Q: What is the target, and where does the antibody sit?

A: It is a PRD domain-containing protein from Bacilli, possibly just one domain of it. The site is a mostly helical surface with acidic and hydrophobic side chains.

Q: The target sequence is: MNEKVYIEAKECTMEIYEEFRNEQNFTVKQSVAATFEESIFPMKKDKVEYTSVFLNLALICLKHGFMPNYILNRIEKIKKQPLKNLSSAEISQYNEDLTEIDNLLSQGDFEIDKDDIYLLRVNMLLGE

The starting Fv is: VH: EVQLVQSGAEVKKPGASVKVSCKASGYTFLDYPIHWVRQAPGQGLEWMGRINPLFDYTNYAQKFQGRVTMTRDTSISTAYMELSRLRSDDTAVYYCARGEGDYWGQGTLVTVSS VL: QSVLTQPPSVSEAPRQRVTISCSGSSSNDRIRYVHWYQQLPGKAPKLLIYYDDDRAAGVSDRFSGSKSGTSASLAISGLQSEDEADYYCAAAYRFRPIYVFGGGTKLTVL

Numbering runs sequentially along each chain. What kind of evidence is there?

A: All structures are modeled, and every effect on binding is predicted, not measured. Each mutant is compared with the incumbent, the best design so far.

Q: What does VH Y57F do?

A: In CDR-H2, Y57 hydrogen-bonds to target E19 and lies against F20 and E38. The mutant scores below the incumbent and has no reliable pose. Phenylalanine keeps the ring but lacks the hydroxyl, so the bond to E19 probably matters.

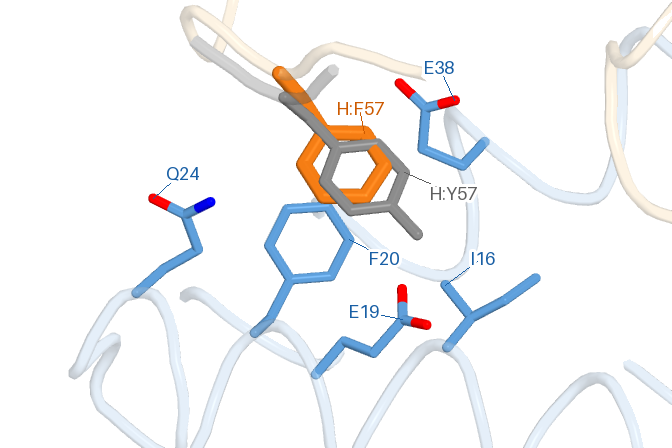
VH Y57F near target E19, F20 and E38, with the old side chain gray, the new one orange and target residues blue. Dashes in these pictures mark polar contacts in a single prediction; a bond that most other predictions lack is treated as absent in the text.

Q: And VL R96I?

A: This CDR-L3 arginine forms a salt bridge with target E19. Isoleucine scores below it, and the model cannot place the antibody with confidence. A hydrophobic side chain presumably leaves the glutamate without its charged partner.

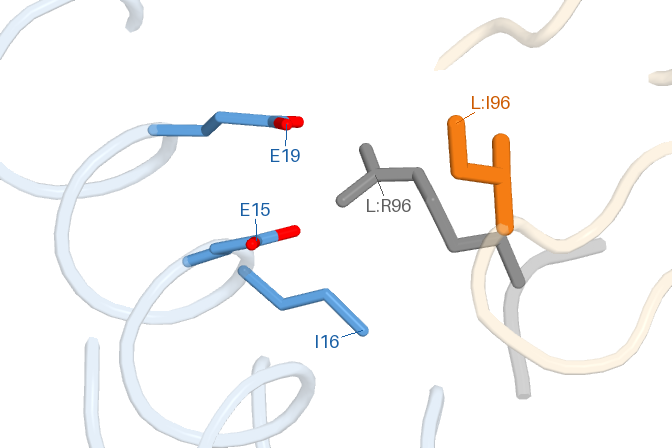
VL R96I, laid onto the incumbent's pose, with target E15, I16 and E19.

Q: What about its neighbor, VL F95Q?

A: F95 rests against target E8, C12 and E49. The mutant scores about level with the incumbent, which stays. Glutamine keeps only the C12 contact, suggesting that the ring adds little in this arrangement.

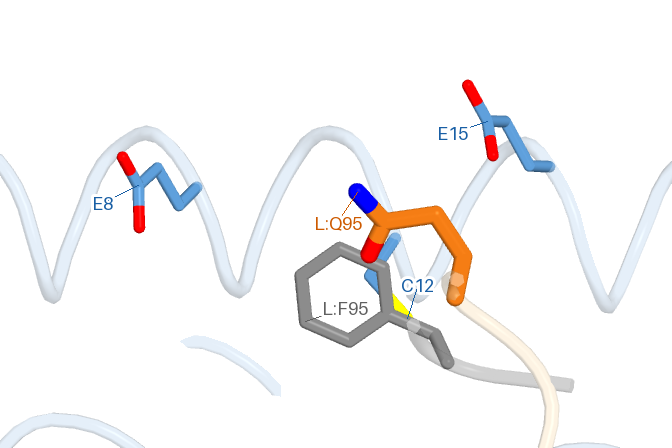
VL F95Q with target E8, C12 and E15, the old binder laid onto the new pose.

Q: How does VH D56N fare?

A: D56, in CDR-H2, has no stable contact with the target. The mutant scores above the incumbent and replaces it. Asparagine makes no stable contact either, so contacts do not explain the gain. Removing a negative charge near an acidic surface may help.

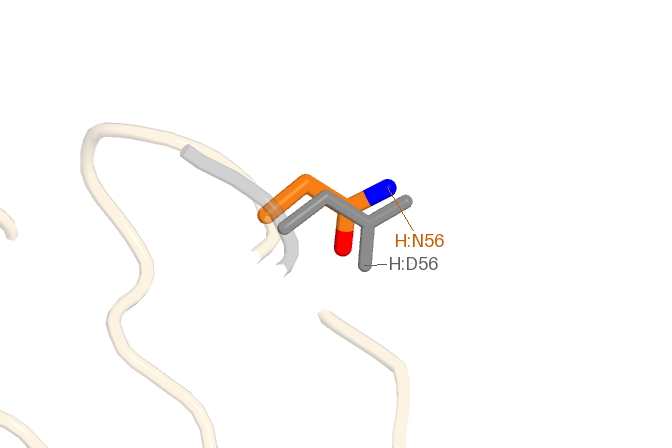
VH D56N, with no target residue close enough to be drawn.

Q: What happens with VH F55K?

A: F55, also in CDR-H2, packs against target F26, A34, E37 and Y118. Lysine scores far below it, with no dependable pose. Despite the nearby E37, this largely hydrophobic patch seems to suit a charged group poorly.

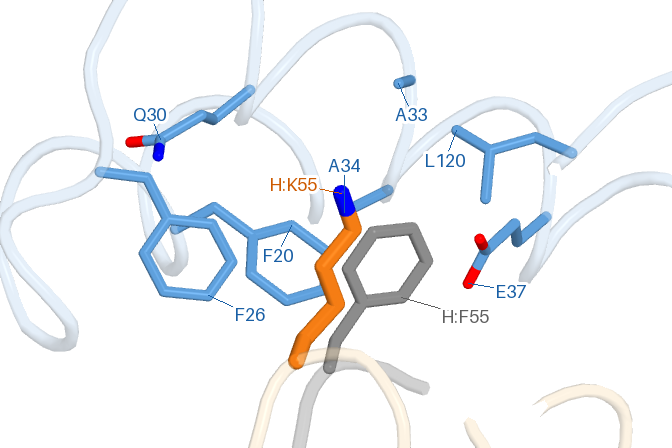
VH F55K among target F20, F26, A34 and E37.

Q: And VH F55L?

A: The same ring, lying on target F26, A34, E37 and Y118, gives way to an aliphatic side chain. The result is roughly a tie, and the incumbent keeps F55. Leucine contacts target F20, A34, E37 and E38, so hydrophobic bulk appears to count more than aromaticity.

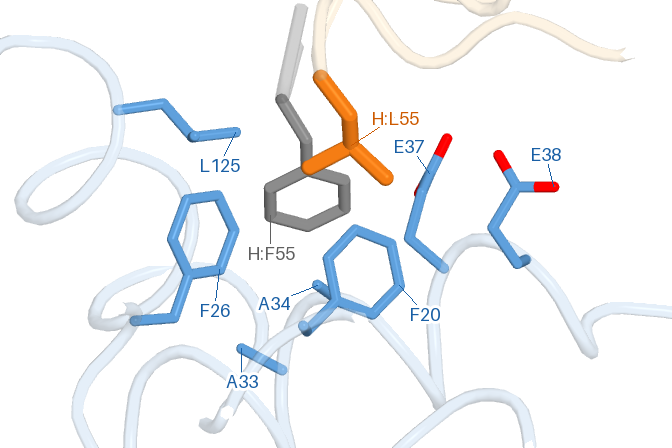
VH F55L among target F20, F26, A34, E37 and E38.

Q: What does VH R50E do?

A: R50 in CDR-H2 is salt-bridged to target E38. Reversing its charge puts the score below the incumbent's. The new glutamate sits close to E38 and likely repels it. Elsewhere, VL R94 picks up target E8, but VH Y57 loses its packing on E19 and VL R96 its bridge to E15.

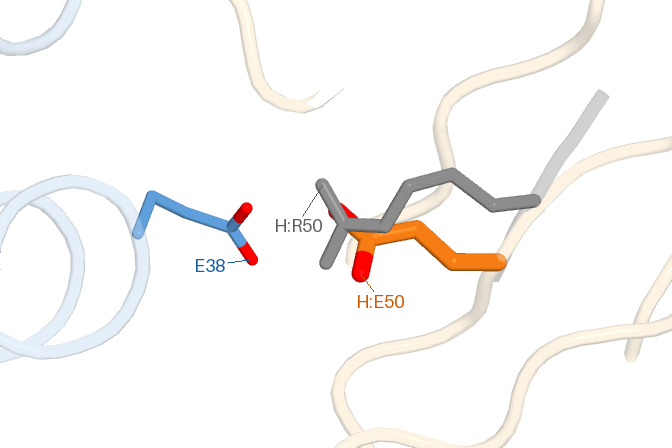
VH R50E beside target E38.

Q: How about VL R96G?

A: In the incumbent, R96 pairs with target E15 and E19 and leans on I16. The mutant scores far below it, and no trustworthy pose emerges. Glycine offers neither charge nor side-chain packing, which probably leaves that patch unattended.

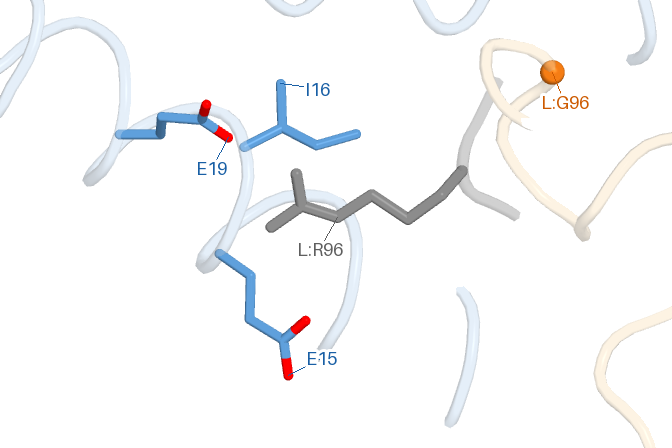
VL R96G, laid onto the incumbent's pose, with target E15, I16 and E19.

Q: And VL R96N?

A: This puts a short, neutral polar group in place of the arginine that reaches target E15, E19 and I16. It scores below the incumbent. Asparagine only grazes I16. Together with isoleucine and glycine, it suggests that this loop benefits from a long, positive side chain.

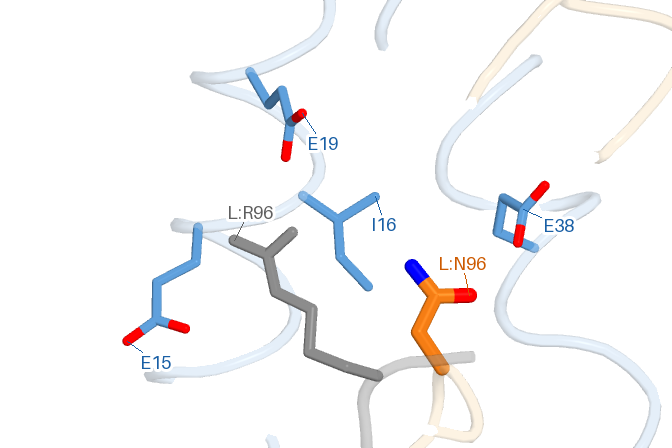
VL R96N near target E15, I16, E19 and E38.

Q: What about VH F55G?

A: It removes the side chain covering target F26, A34, E37 and Y118. The score falls far below the incumbent's, and the pose is uncertain. The hydrophobic patch is presumably left bare, and glycine may also loosen the loop.

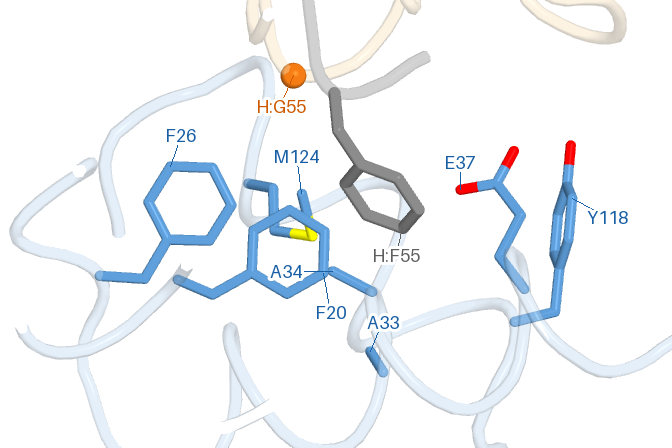
VH F55G with target F26, A34, E37 and Y118.

Q: How does VL R94L do?

A: R94, in CDR-L3, only brushes target C12. Leucine scores below it. It packs against target C12 and E49, but VL F95 loses contact with E8 and VL R96 loses its bridge to E15. The added packing apparently does not offset those shifts or the lost positive charge.

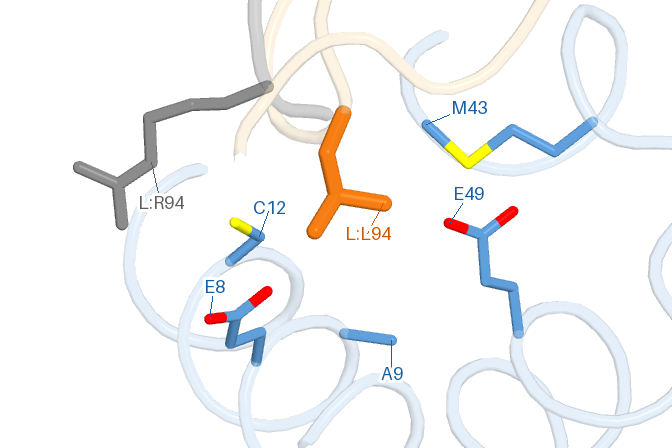
VL R94L near target E8, C12 and E49.

Q: And VL P97R?

A: This CDR-L3 proline makes only glancing contact with target E38. The mutant scores above the incumbent and takes over, keeping VH D56N. R97 forms salt bridges with target E15 and E19 and rests on I16, while VL R96 gives up E15 and VL F95 leaves E8. VL R30 gains a bridge to target E8, and VH N52 and F55 gain packing on E38 and F20, respectively. Position 97 may offer arginine a better approach to the acidic patch.

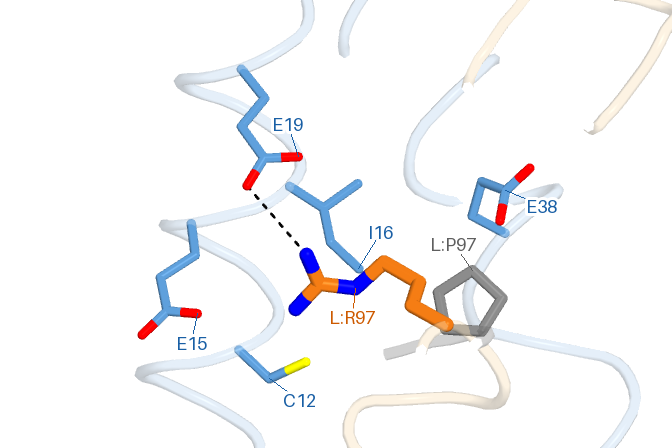
VL P97R with target E15, I16, E19 and E38.

Q: What does VL R96G do in this background?

A: With R97 present, R96 lies against target F41. The mutant scores above the incumbent and succeeds it. Glycine has no lasting target contact, but its surroundings shift. VL R97 trades its bridges to E15 and E19 for a hydrogen bond to the backbone of target E38. VL Y33 bonds to the backbone of target P42, and VL F95 packs on P42.

The mutation that was so costly earlier now helps, probably because R97 supplies the positive charge and glycine lets the loop settle differently.

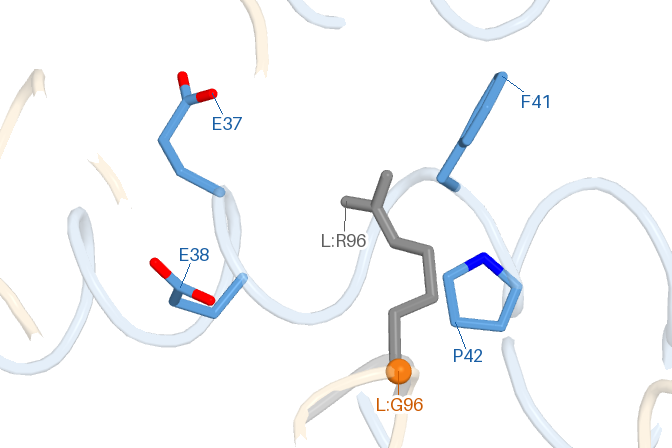
VL R96G near target E37, E38, F41 and P42.

Q: What about VH F55V?

A: F55 now covers target F20, F26, A34 and E37. Valine scores below it, reaching just F20 and A34. VH L54 picks up target E37 and VL R97 regains E19, but VL Y33 loses P42 and R97 loses its bond to the E38 backbone. Unlike leucine, valine seems too short for the patch.

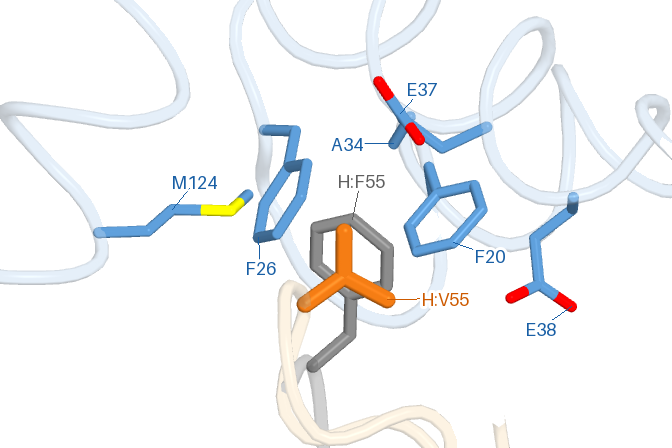
VH F55V among target F20, F26, A34 and E37.

Q: And VH Y57T?

A: Y57 hydrogen-bonds to target E19 and packs along E19, F20 and E38. This mutant comes in below the incumbent. Threonine retains only F20. VH L54 and F55 gain packing, including on target L125 and M124, while VL Y51 loses P42 and VL R97 loses its backbone bond and packing at E38. Considering Y57F too, the position seems to need both the hydroxyl and the ring's reach.

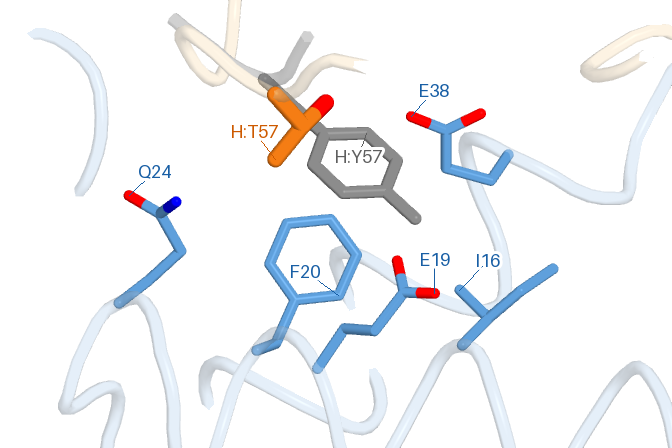
VH Y57T near target E19, F20 and E38.

Q: How does VH N56Q fare?

A: N56 lightly touches target Q24. Glutamine scores below it and holds no steady contact. VH L54 and F55 gain target L125 and M124, while VL Y33 loses its bond to the P42 backbone, VL Y51 its packing on P42, and VL D53 its bridge to K45. The longer side chain may shift the pose, though its own contacts give no explanation.

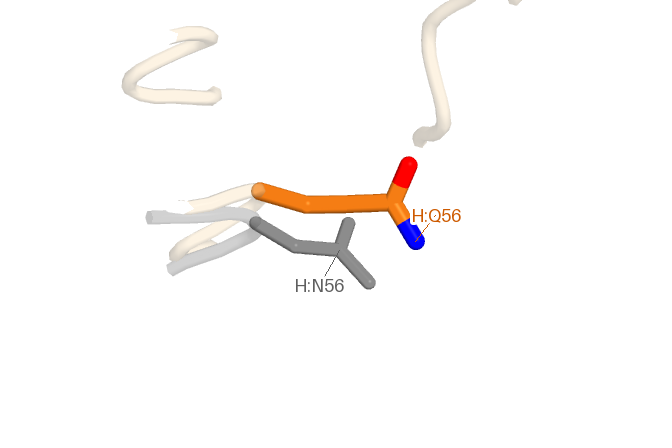
VH N56Q, with no target residue close enough to be drawn.

Q: Which design is best overall?

A: The one combining VH D56N with VL R96G+P97R. It scores far above the start, and its interface is predicted with confidence.

Its sequence is: VH: EVQLVQSGAEVKKPGASVKVSCKASGYTFLDYPIHWVRQAPGQGLEWMGRINPLFNYTNYAQKFQGRVTMTRDTSISTAYMELSRLRSDDTAVYYCARGEGDYWGQGTLVTVSS VL: QSVLTQPPSVSEAPRQRVTISCSGSSSNDRIRYVHWYQQLPGKAPKLLIYYDDDRAAGVSDRFSGSKSGTSASLAISGLQSEDEADYYCAAAYRFGRIYVFGGGTKLTVL

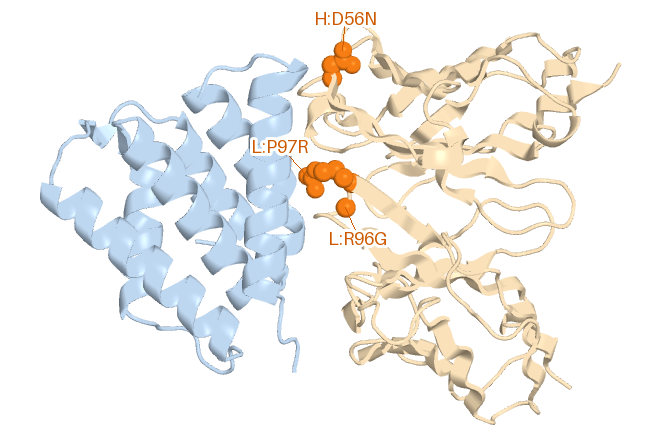
The whole final complex, with the target pale blue, the binder pale orange and the side chains that differ from the start as orange spheres.

Q: What does this target want from a binder?

A: The predictions favor positive and hydrogen-bonding groups facing its glutamates. In the final model, VH R50 and VL R97 form salt bridges with target E38, VH Y57 bonds to E19, and VL R94 pairs with E15. They also favor a large hydrophobic residue at VH 55 over target F20, F26 and A34, phenylalanine or, in the earlier background, leucine. Asparagine is preferred at VH 56, and glycine at VL 96 once R97 is present.

Other modeled contacts are untested by mutation. VH N52 bonds to target E38, VL R32 pairs with D46 and E49, VL D53 and D54 pair with K45, and VL Y33 and Y51 pack around P42 and K45. VL F95 ends up against target A9, C12, I16 and V53, among others, so its earlier tolerance of glutamine may no longer hold.

The predictions disfavor an acid at VH 50, lysine or a small residue at VH 55, losing the hydroxyl or ring at VH 57, leucine at VL 94, and removing VL R96 without an arginine at 97.